Client: What surface does this antibody Fv cover? The target is the host cell division inhibitor Icd-like protein from Gammaproteobacteria, possibly just one domain: MREQPPTRHRPTLYLVYATPLADGRTVKDTVAARDEDEAYQKARELYPRDRFAVTVYLQSADDD

The starting design is: VH: EVQLVESGGGVVQPGGSLRLSCVASGFTFSRSDMNWVRQAPGKGLEWVAFVSKYGYEEYYAESVRGRFTISRDDSKNTVFLQMDSLRPEDTAIYYCAKGLIKPRGGRLMMGIDHWGQGTLVTVSS VL: QSALTQPASVSGSPGQSITISCTGTSSDVGGFESVSWYRQHPGEAPKAIIFDASIRASGISNRFSGSKFGNTASLTISGLQAEDEADYYCAAYNLKIFALFGGGTKVTVL

A model of the two together, with the target as the first chain:
């Protein structure tokens, strides 16, 4: 694993939670995005509105 | 201190319309999910509608889909419920409710962490 | 489609412990992300007691505890007091159905 100092170009990670509109458990995923709008757009490419409910959250630096 | 103040309730005839408002304070409104939950007289709680932070997502209970519209104006810290084609079974106290959604251990912790005082809607002839 | 089943009423004497159950099908309780509990005194708005089956809401006494096993969530009130007399609702959550409430349990303190 290569550790680098944080820089301005390092992508920000967003947690994606997607729940099937049919029966099923919520799926957890991650997308890299510059901001929350982009994160939602990427999440919706993976999890379309006709099949999933979706939310996103900025991943914390102290993720636990 | 979180405060949620509903208004706009009243008496309407079946088929009528009513618009509820909820003014919020004490938290960053635009970053919070908001809900309407109703309670018919002498009955339990029923979730009605949800609008996500920044308004990205809206969801409705099947009983109100197509008749009710939730919306938000983040510049006024206000969430709305437009109720059209009202029926007697819509008679209830309507609560504005602040959602809690927080990632936790690979899951979402979800709930309602604050409730307003409610506003009464009566649909009768 | 499915409702969460709670007993209609539970009673206890001051100082005792009582437990309120909240049972769904595996698709209700097991398929939802989170289960929570709310208390409603007569004439008042509901107030959050427990989030995520066992996490006490801010300001809630440690006399309230919650658990979940299989399709059943439970709320236990120890050291029962007169102020605990209220209606209690469980709710199950996911993103598509933000809340599915149980029918409520009236707690009476004898």

Consultant: It covers a strand surface including Tyr17, Thr55 and Tyr57, nearby loops, and a helix bearing Glu36, Asp37 and Tyr40. H: and L: mark the antibody's heavy and light chains, each numbered sequentially; unprefixed residues are the target's. All structures and effects here come from comparing computed models, not from measurement.

Client: The first step combines H:Y54F, H:Y56D, H:P103T and L:L95I. Both tyrosines touch the helix, while H:Pro103 and L:Leu95 rest on the strands. Is the binder expected to be less effective?

Consultant: Yes, it is predicted to be less effective. H:Phe54 and H:Asp56 find new partners, but H:Thr103 loses Leu15, Tyr17 and Tyr57, and L:Ile95 only grazes Thr19. Lost strand packing probably outweighs the gains.

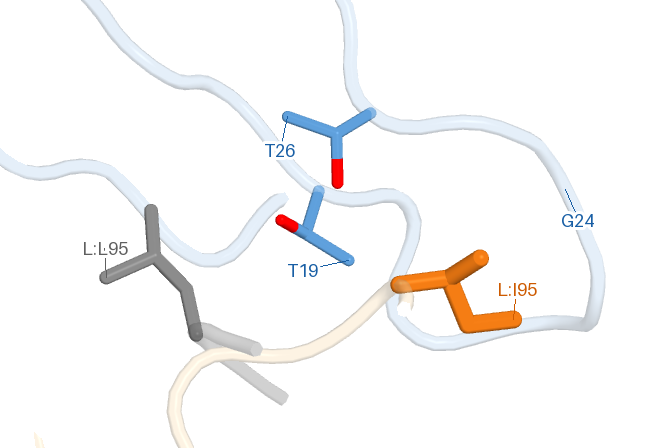
L:L95I near Thr19 and Thr26, with the old binder overlaid on the new pose, the old side chain gray, the new orange and target residues blue. In every panel, a dashed line is a polar contact in that particular model; the text follows the consensus of the predictions, so the two can differ.

Client: Do H:E57M, L:E33S and L:N94Q weaken or strengthen modelled binding? H:Glu57 salt-bridges Arg44 and Arg49, L:Glu33 hydrogen-bonds Thr26, and L:Asn94 has no regular partner.

Consultant: They weaken predicted binding greatly, leaving no reliable pose. Methionine cannot pair with arginines, a plausible but unisolated cause.

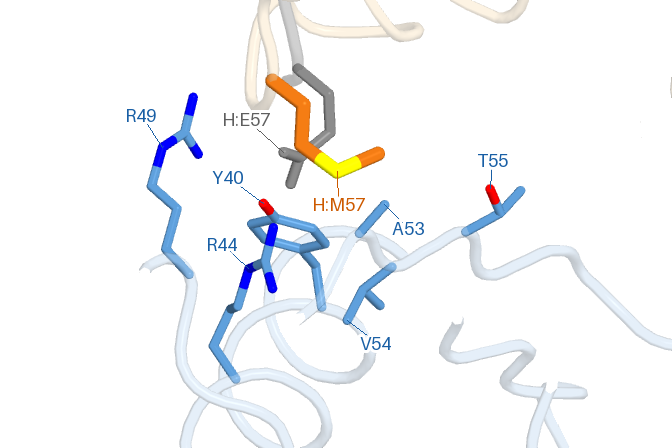
H:E57M beside Tyr40, Arg44 and Arg49.

Client: H:Tyr56 lies against Glu36, Asp37 and Tyr40, hydrogen-bonding Asp37. Is H:Y56R likely to reinforce the interaction?

Consultant: Yes, the predicted interaction is stronger, and this becomes the parent sequence. Arginine still leans on Tyr40 and salt-bridges both Glu36 and Asp37, so its charge appears to suit this acidic patch.

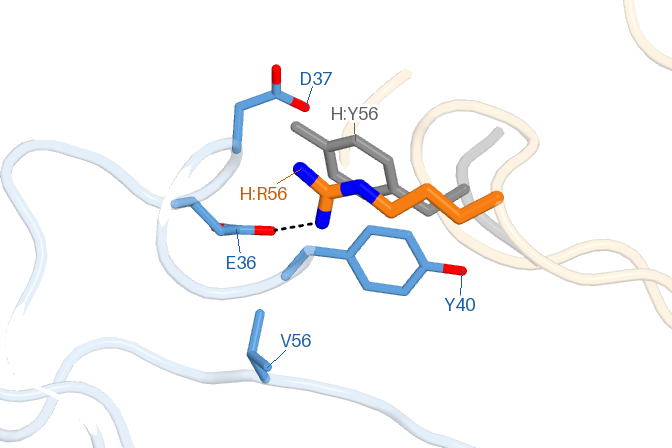
H:Y56R with Glu36, Asp37 and Tyr40.

Client: What do H:K53N, H:L108F, L:E33Y and L:L95I do to computed affinity? H:Lys53 salt-bridges Glu36, H:Leu108 touches Tyr17 and Tyr57, L:Glu33 bonds to Thr26, and L:Leu95 spans the strands.

Consultant: They lower predicted affinity sharply, and the model cannot place the binder with confidence. Losing a charge while reshaping two packing residues may be too much.

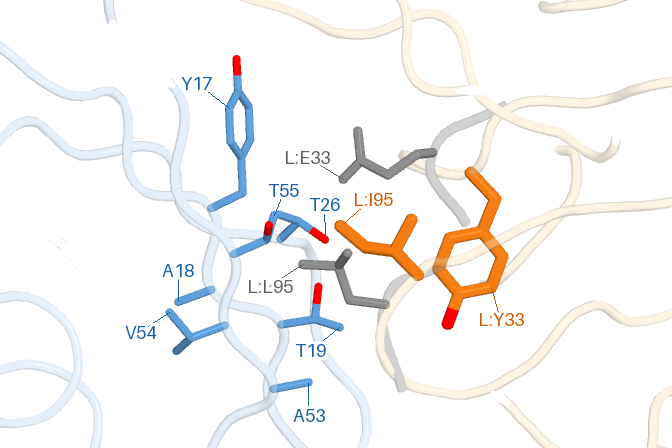
L:L95I and L:E33Y near Thr19, Thr26 and Thr55, overlaid on the earlier pose.

Client: Is a variant with H:R56Y, H:K102T, L:E33D and L:Y93L predicted to bind less well than the parent sequence? H:Arg56 holds the two acids and L:Glu33 holds Thr26; the others lack steady contacts.

Consultant: No, about as well in the model, so it is not adopted. H:Tyr56 hydrogen-bonds Asp37 and L:Asp33 keeps Thr26. New bonds to Arg44 and Tyr17 may offset the lost salt bridges.

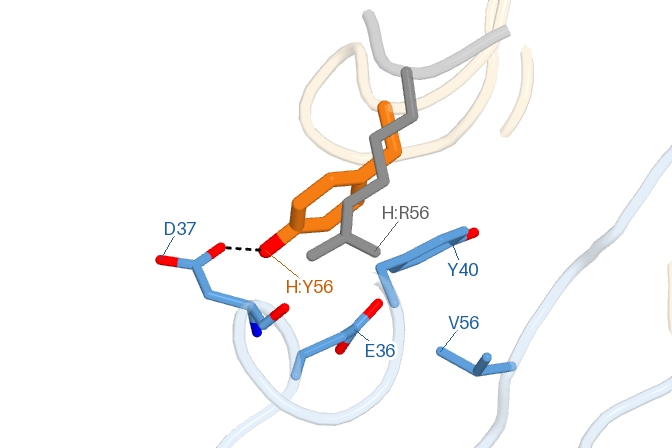
H:R56Y with Glu36, Asp37 and Tyr40.

Client: H:Tyr59 sits on Ala53. Does H:Y59W make the modelled binder less effective?

Consultant: No, it is predicted to be equally effective, and the parent sequence stays. Tryptophan also reaches Leu21, but either ring seems enough to cover Ala53.

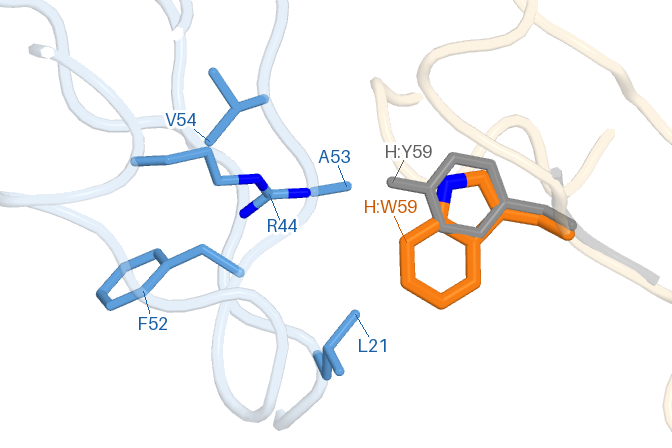
H:Y59W near Leu21 and Ala53.

Client: Are H:K53A, H:R56L and H:G106N expected to weaken or strengthen binding? The lysine and arginine grip the helix's acids; the glycine brushes Tyr17 and Lys28.

Consultant: Predicted binding weakens drastically, with no trustworthy pose. Both positive partners of Glu36 disappear, which is the likeliest explanation.

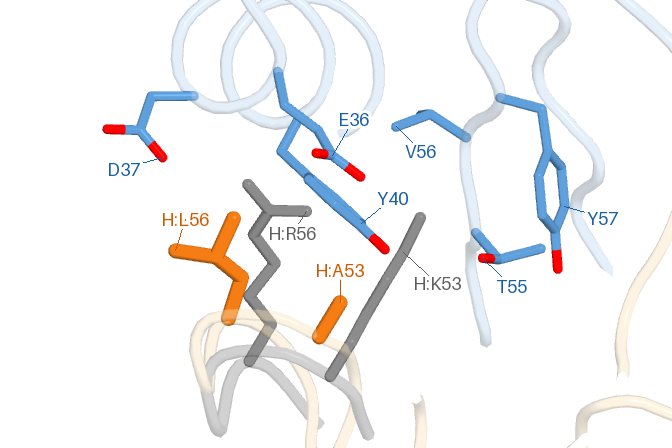
H:R56L and H:K53A near Glu36, Asp37 and Tyr57.

Client: Are H:Y54A, H:I101L, H:L108F and L:L95Y likely to reinforce the interaction? H:Tyr54 grazes Glu36, H:Ile101 and H:Leu108 touch Tyr57, and L:Leu95 covers Tyr17, Thr19 and Ala53 through Thr55.

Consultant: No, they likely undermine it severely, and the pose shifts. H:Leu101 gains Thr55, but H:Ala54 loses contact, H:Phe108 loses Tyr57, and L:Tyr95 leaves the strands for Asp23. The larger rings may not fit where the leucines do.

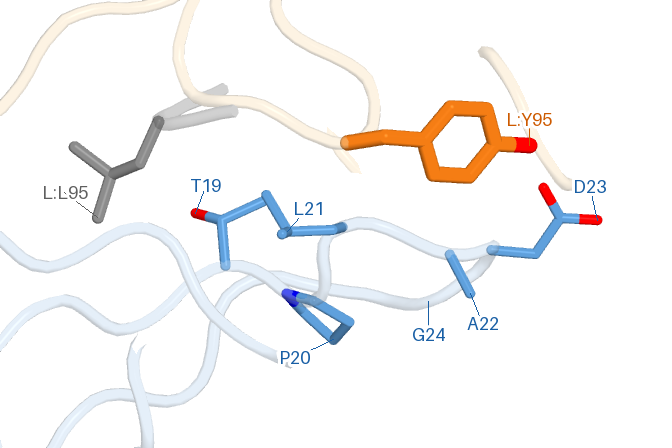
L:L95Y near Thr19 and Asp23, with the old binder overlaid on the new pose.

Client: H:Arg107 only skims Tyr17. What does H:R107K do to modelled affinity?

Consultant: Nothing meaningful; predicted affinity holds steady. Lysine keeps the charge and the same faint contact.

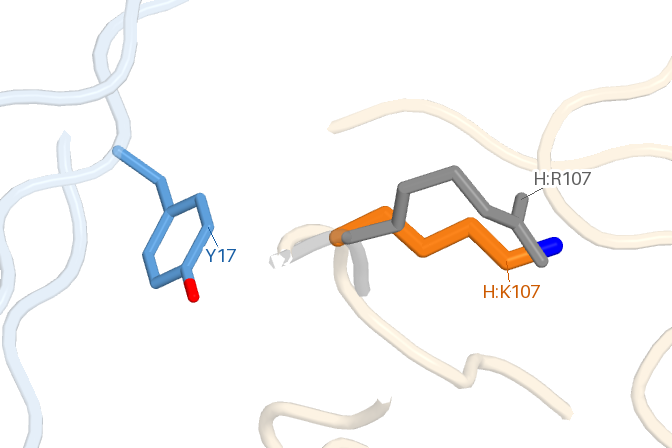
H:R107K beside Tyr17.

Client: Would the H:R107H variant, replacing that same arginine, be expected to bind less well?

Consultant: No, about as well by prediction. Histidine also skims Tyr17, suggesting that neither charge nor shape matters much here. Neither change is kept.

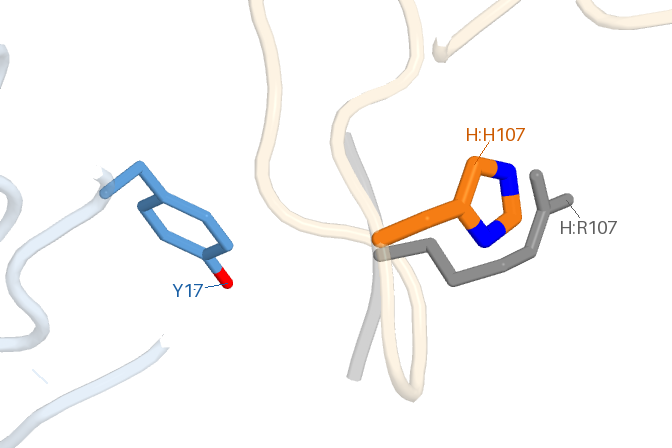
H:R107H beside Tyr17.

Client: Are H:I101M, L:G30N and L:K96G expected to make the binder less effective? H:Ile101 touches Tyr57, L:Gly30 grazes Arg25, and L:Lys96 hydrogen-bonds the backbone from Pro20 to Ala22.

Consultant: No, it is predicted to be more effective, and all three enter the parent sequence. H:Met101 covers Thr55 and Tyr57 and bonds to Tyr57 through its backbone. L:Asn30 rests on Arg25 and bonds to Gly24's backbone. These gains seem to outweigh the bonds L:Gly96 gives up, though no change can take sole credit.

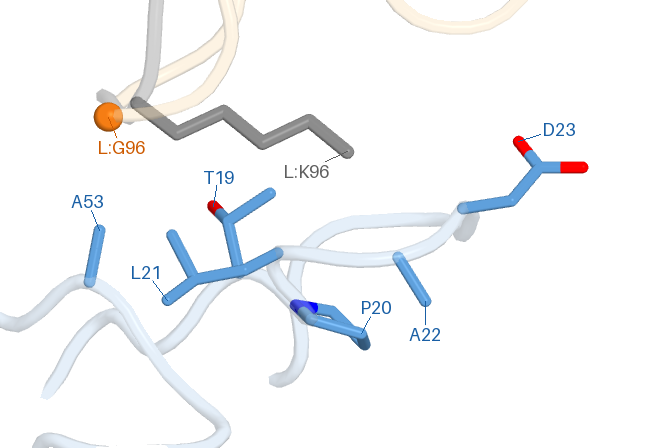
L:K96G near Pro20, Leu21 and Ala22.

Client: Do H:Y54W, H:G105I and L:I97L weaken or strengthen predicted binding? H:Tyr54 brushes Glu36, H:Gly105's backbone bonds to Asp62, and L:Ile97 touches Thr19 and Leu21.

Consultant: They weaken it in the model. H:Trp54 adds nothing, H:Ile105 and L:Leu97 lose their partners, and H:Pro103 leaves Asp62. Both CDR3 loops probably sit less snugly.

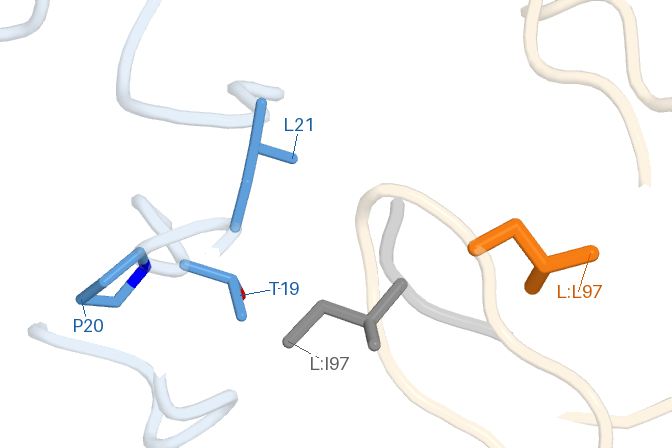
L:I97L near Thr19 and Leu21.

Client: Are H:R56I, H:R104S and H:G105H likely to reinforce the interaction? H:Arg56 pairs with Glu36 and Asp37, H:Arg104 grazes Asp62, and H:Gly105 bonds to it.

Consultant: No, they likely undermine it badly. H:Ser104 and H:His105 preserve the Asp62 contacts, but H:Ile56 abandons the acids for Arg49, making it the main suspect.

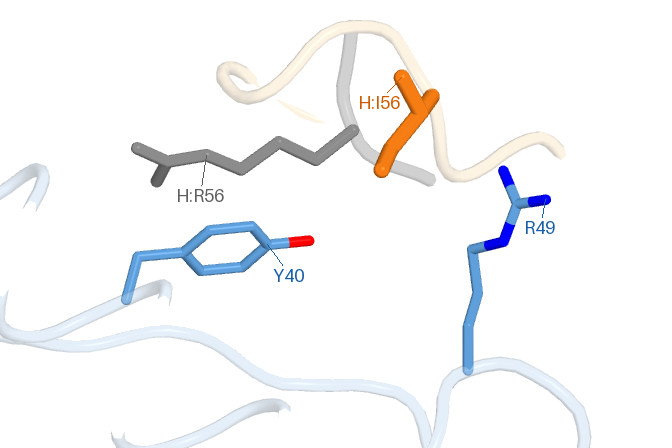
H:R56I near Tyr40 and Arg49, with the old binder overlaid on the new pose.

Client: H:Tyr59 still rests on Ala53. What does H:Y59W do to computed affinity in this parent sequence?

Consultant: Predicted affinity is essentially unchanged, so tyrosine stays. Tryptophan again adds Leu21, while H:Met101 loses Thr55 and H:Lys102 pairs with Asp63, perhaps an even trade.

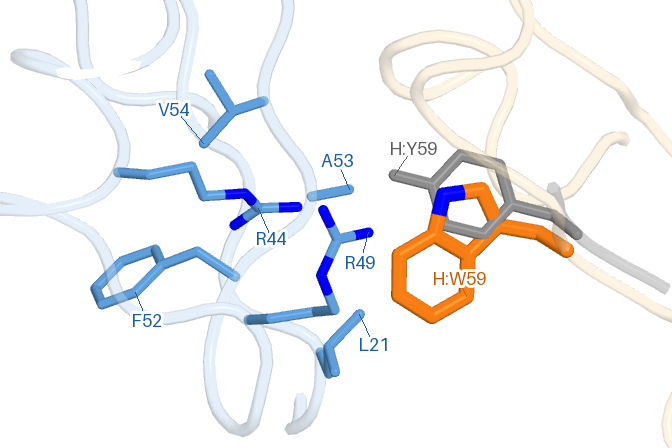
H:Y59W near Leu21, Ala53 and Val54.

Client: Is a variant with H:Y54H, H:Y59W, H:G105R and L:Y93F predicted to bind less well? The old residues respectively graze Glu36, cover Ala53, bond to Asp62 and make no lasting contact.

Consultant: No, it is expected to bind better, and all four changes join the parent sequence. H:Arg105 keeps the backbone bond and reaches Asp64, while the other three add no contacts. A positive side chain near the acidic tail may help, though it is not tested alone.

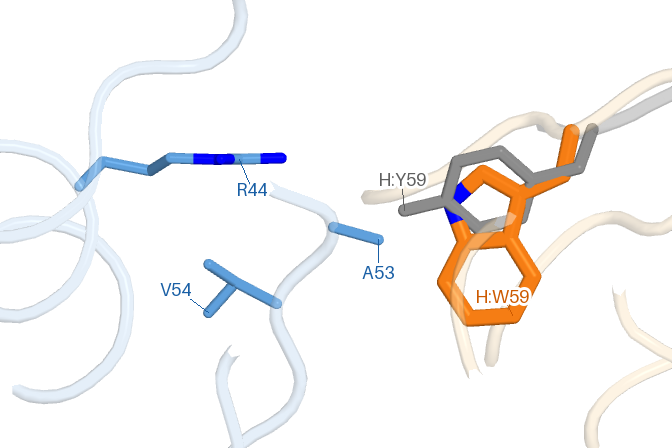
H:Y59W near Arg44, Ala53 and Val54.

Client: H:Met101 covers Thr55 and Tyr57, with a backbone bond to the latter. Does H:M101V make the modelled binder less effective?

Consultant: Yes, far less effective by prediction. Valine keeps only the Tyr57 packing, and H:Pro103 loses Asp62. It is probably too short, although the earlier isoleucine also misses Thr55, so contacts only partly explain the size of the drop.

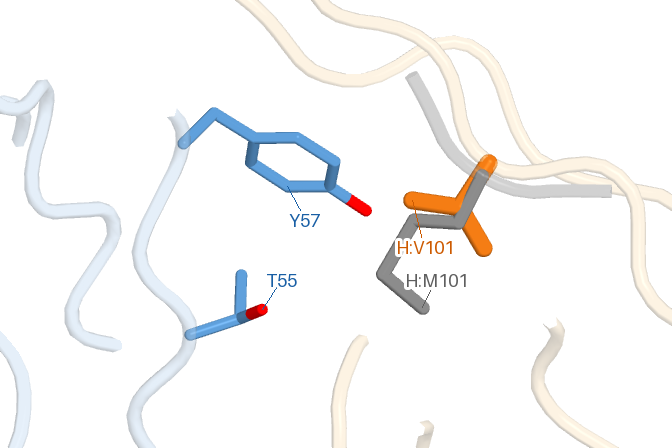
H:M101V with Thr55 and Tyr57.

Client: Are H:R56H, H:R104I and L:N30D expected to weaken or strengthen binding? H:Arg56 bridges the acids, H:Arg104's backbone bonds to Asp62, and L:Asn30 contacts Arg25 and Thr26.

Consultant: They weaken predicted binding. L:Asp30 keeps both partners, but H:His56 offers Asp37 a hydrogen bond in place of two salt bridges, and H:Ile104 loses Asp62. Either loss could be responsible.

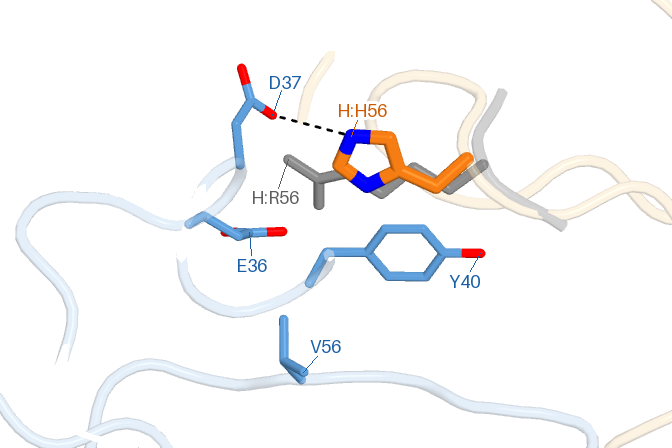
H:R56H with Glu36, Asp37 and Tyr40.

Client: H:Arg56 also lies against Tyr40. Is H:R56F likely to reinforce the interaction?

Consultant: No, it likely undermines it severely. Phenylalanine keeps only a backbone bond to Arg49. Unlike arginine, tyrosine or histidine, it has no polar group for Asp37, which probably explains the loss.

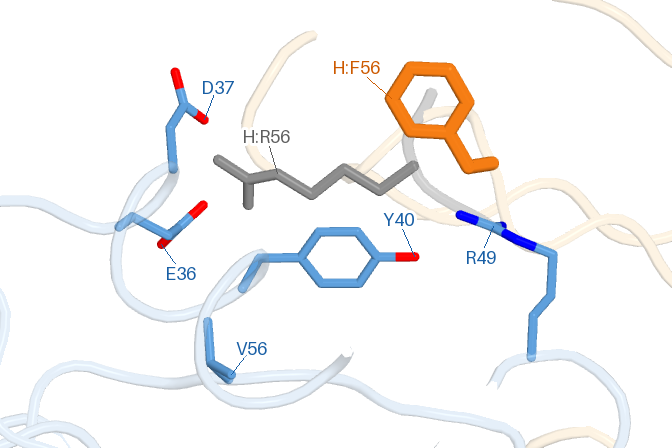
H:R56F near Asp37, Tyr40 and Arg49.

Client: Which design is best overall?

Consultant: The one carrying H:Y54H, H:Y56R, H:Y59W, H:I101M, H:G105R, L:G30N, L:Y93F and L:K96G. It is predicted to bind far better than the start, with a confidently modelled interface: VH: EVQLVESGGGVVQPGGSLRLSCVASGFTFSRSDMNWVRQAPGKGLEWVAFVSKHGREEWYAESVRGRFTISRDDSKNTVFLQMDSLRPEDTAIYYCAKGLMKPRRGRLMMGIDHWGQGTLVTVSS VL: QSALTQPASVSGSPGQSITISCTGTSSDVNGFESVSWYRQHPGEAPKAIIFDASIRASGISNRFSGSKFGNTASLTISGLQAEDEADYYCAAFNLGIFALFGGGTKVTVL

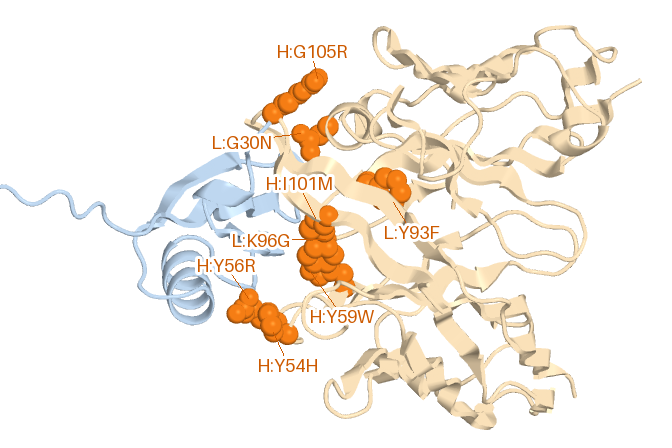
The final complex, with the target pale blue, the binder pale orange and changed side chains as orange spheres.

Client: So what does this target want from a binder?

Consultant: The predictions favor complementary charges along the helix: H:Lys53 and H:Arg56 facing Glu36 and Asp37, and H:Glu57 facing Arg44. On the strands they favor nonpolar packing from H:Met101, H:Pro103, H:Leu108 and L:Leu95, with either tyrosine or tryptophan at H:59. At the edges, the best model has backbone bonds from H:104 through H:106 to Asp62, H:Arg105 against Asp64, and L:Asn30 and L:Asn94 bonding to Thr26. H:107 tolerates lysine or histidine.

The clearest things to avoid, each tested alone, are phenylalanine at H:56 and valine at H:101. Combined changes also argue, less firmly, against other nonpolar residues at H:56, removing the charge at H:53 or H:57, and replacing the leucines at L:95 and H:108.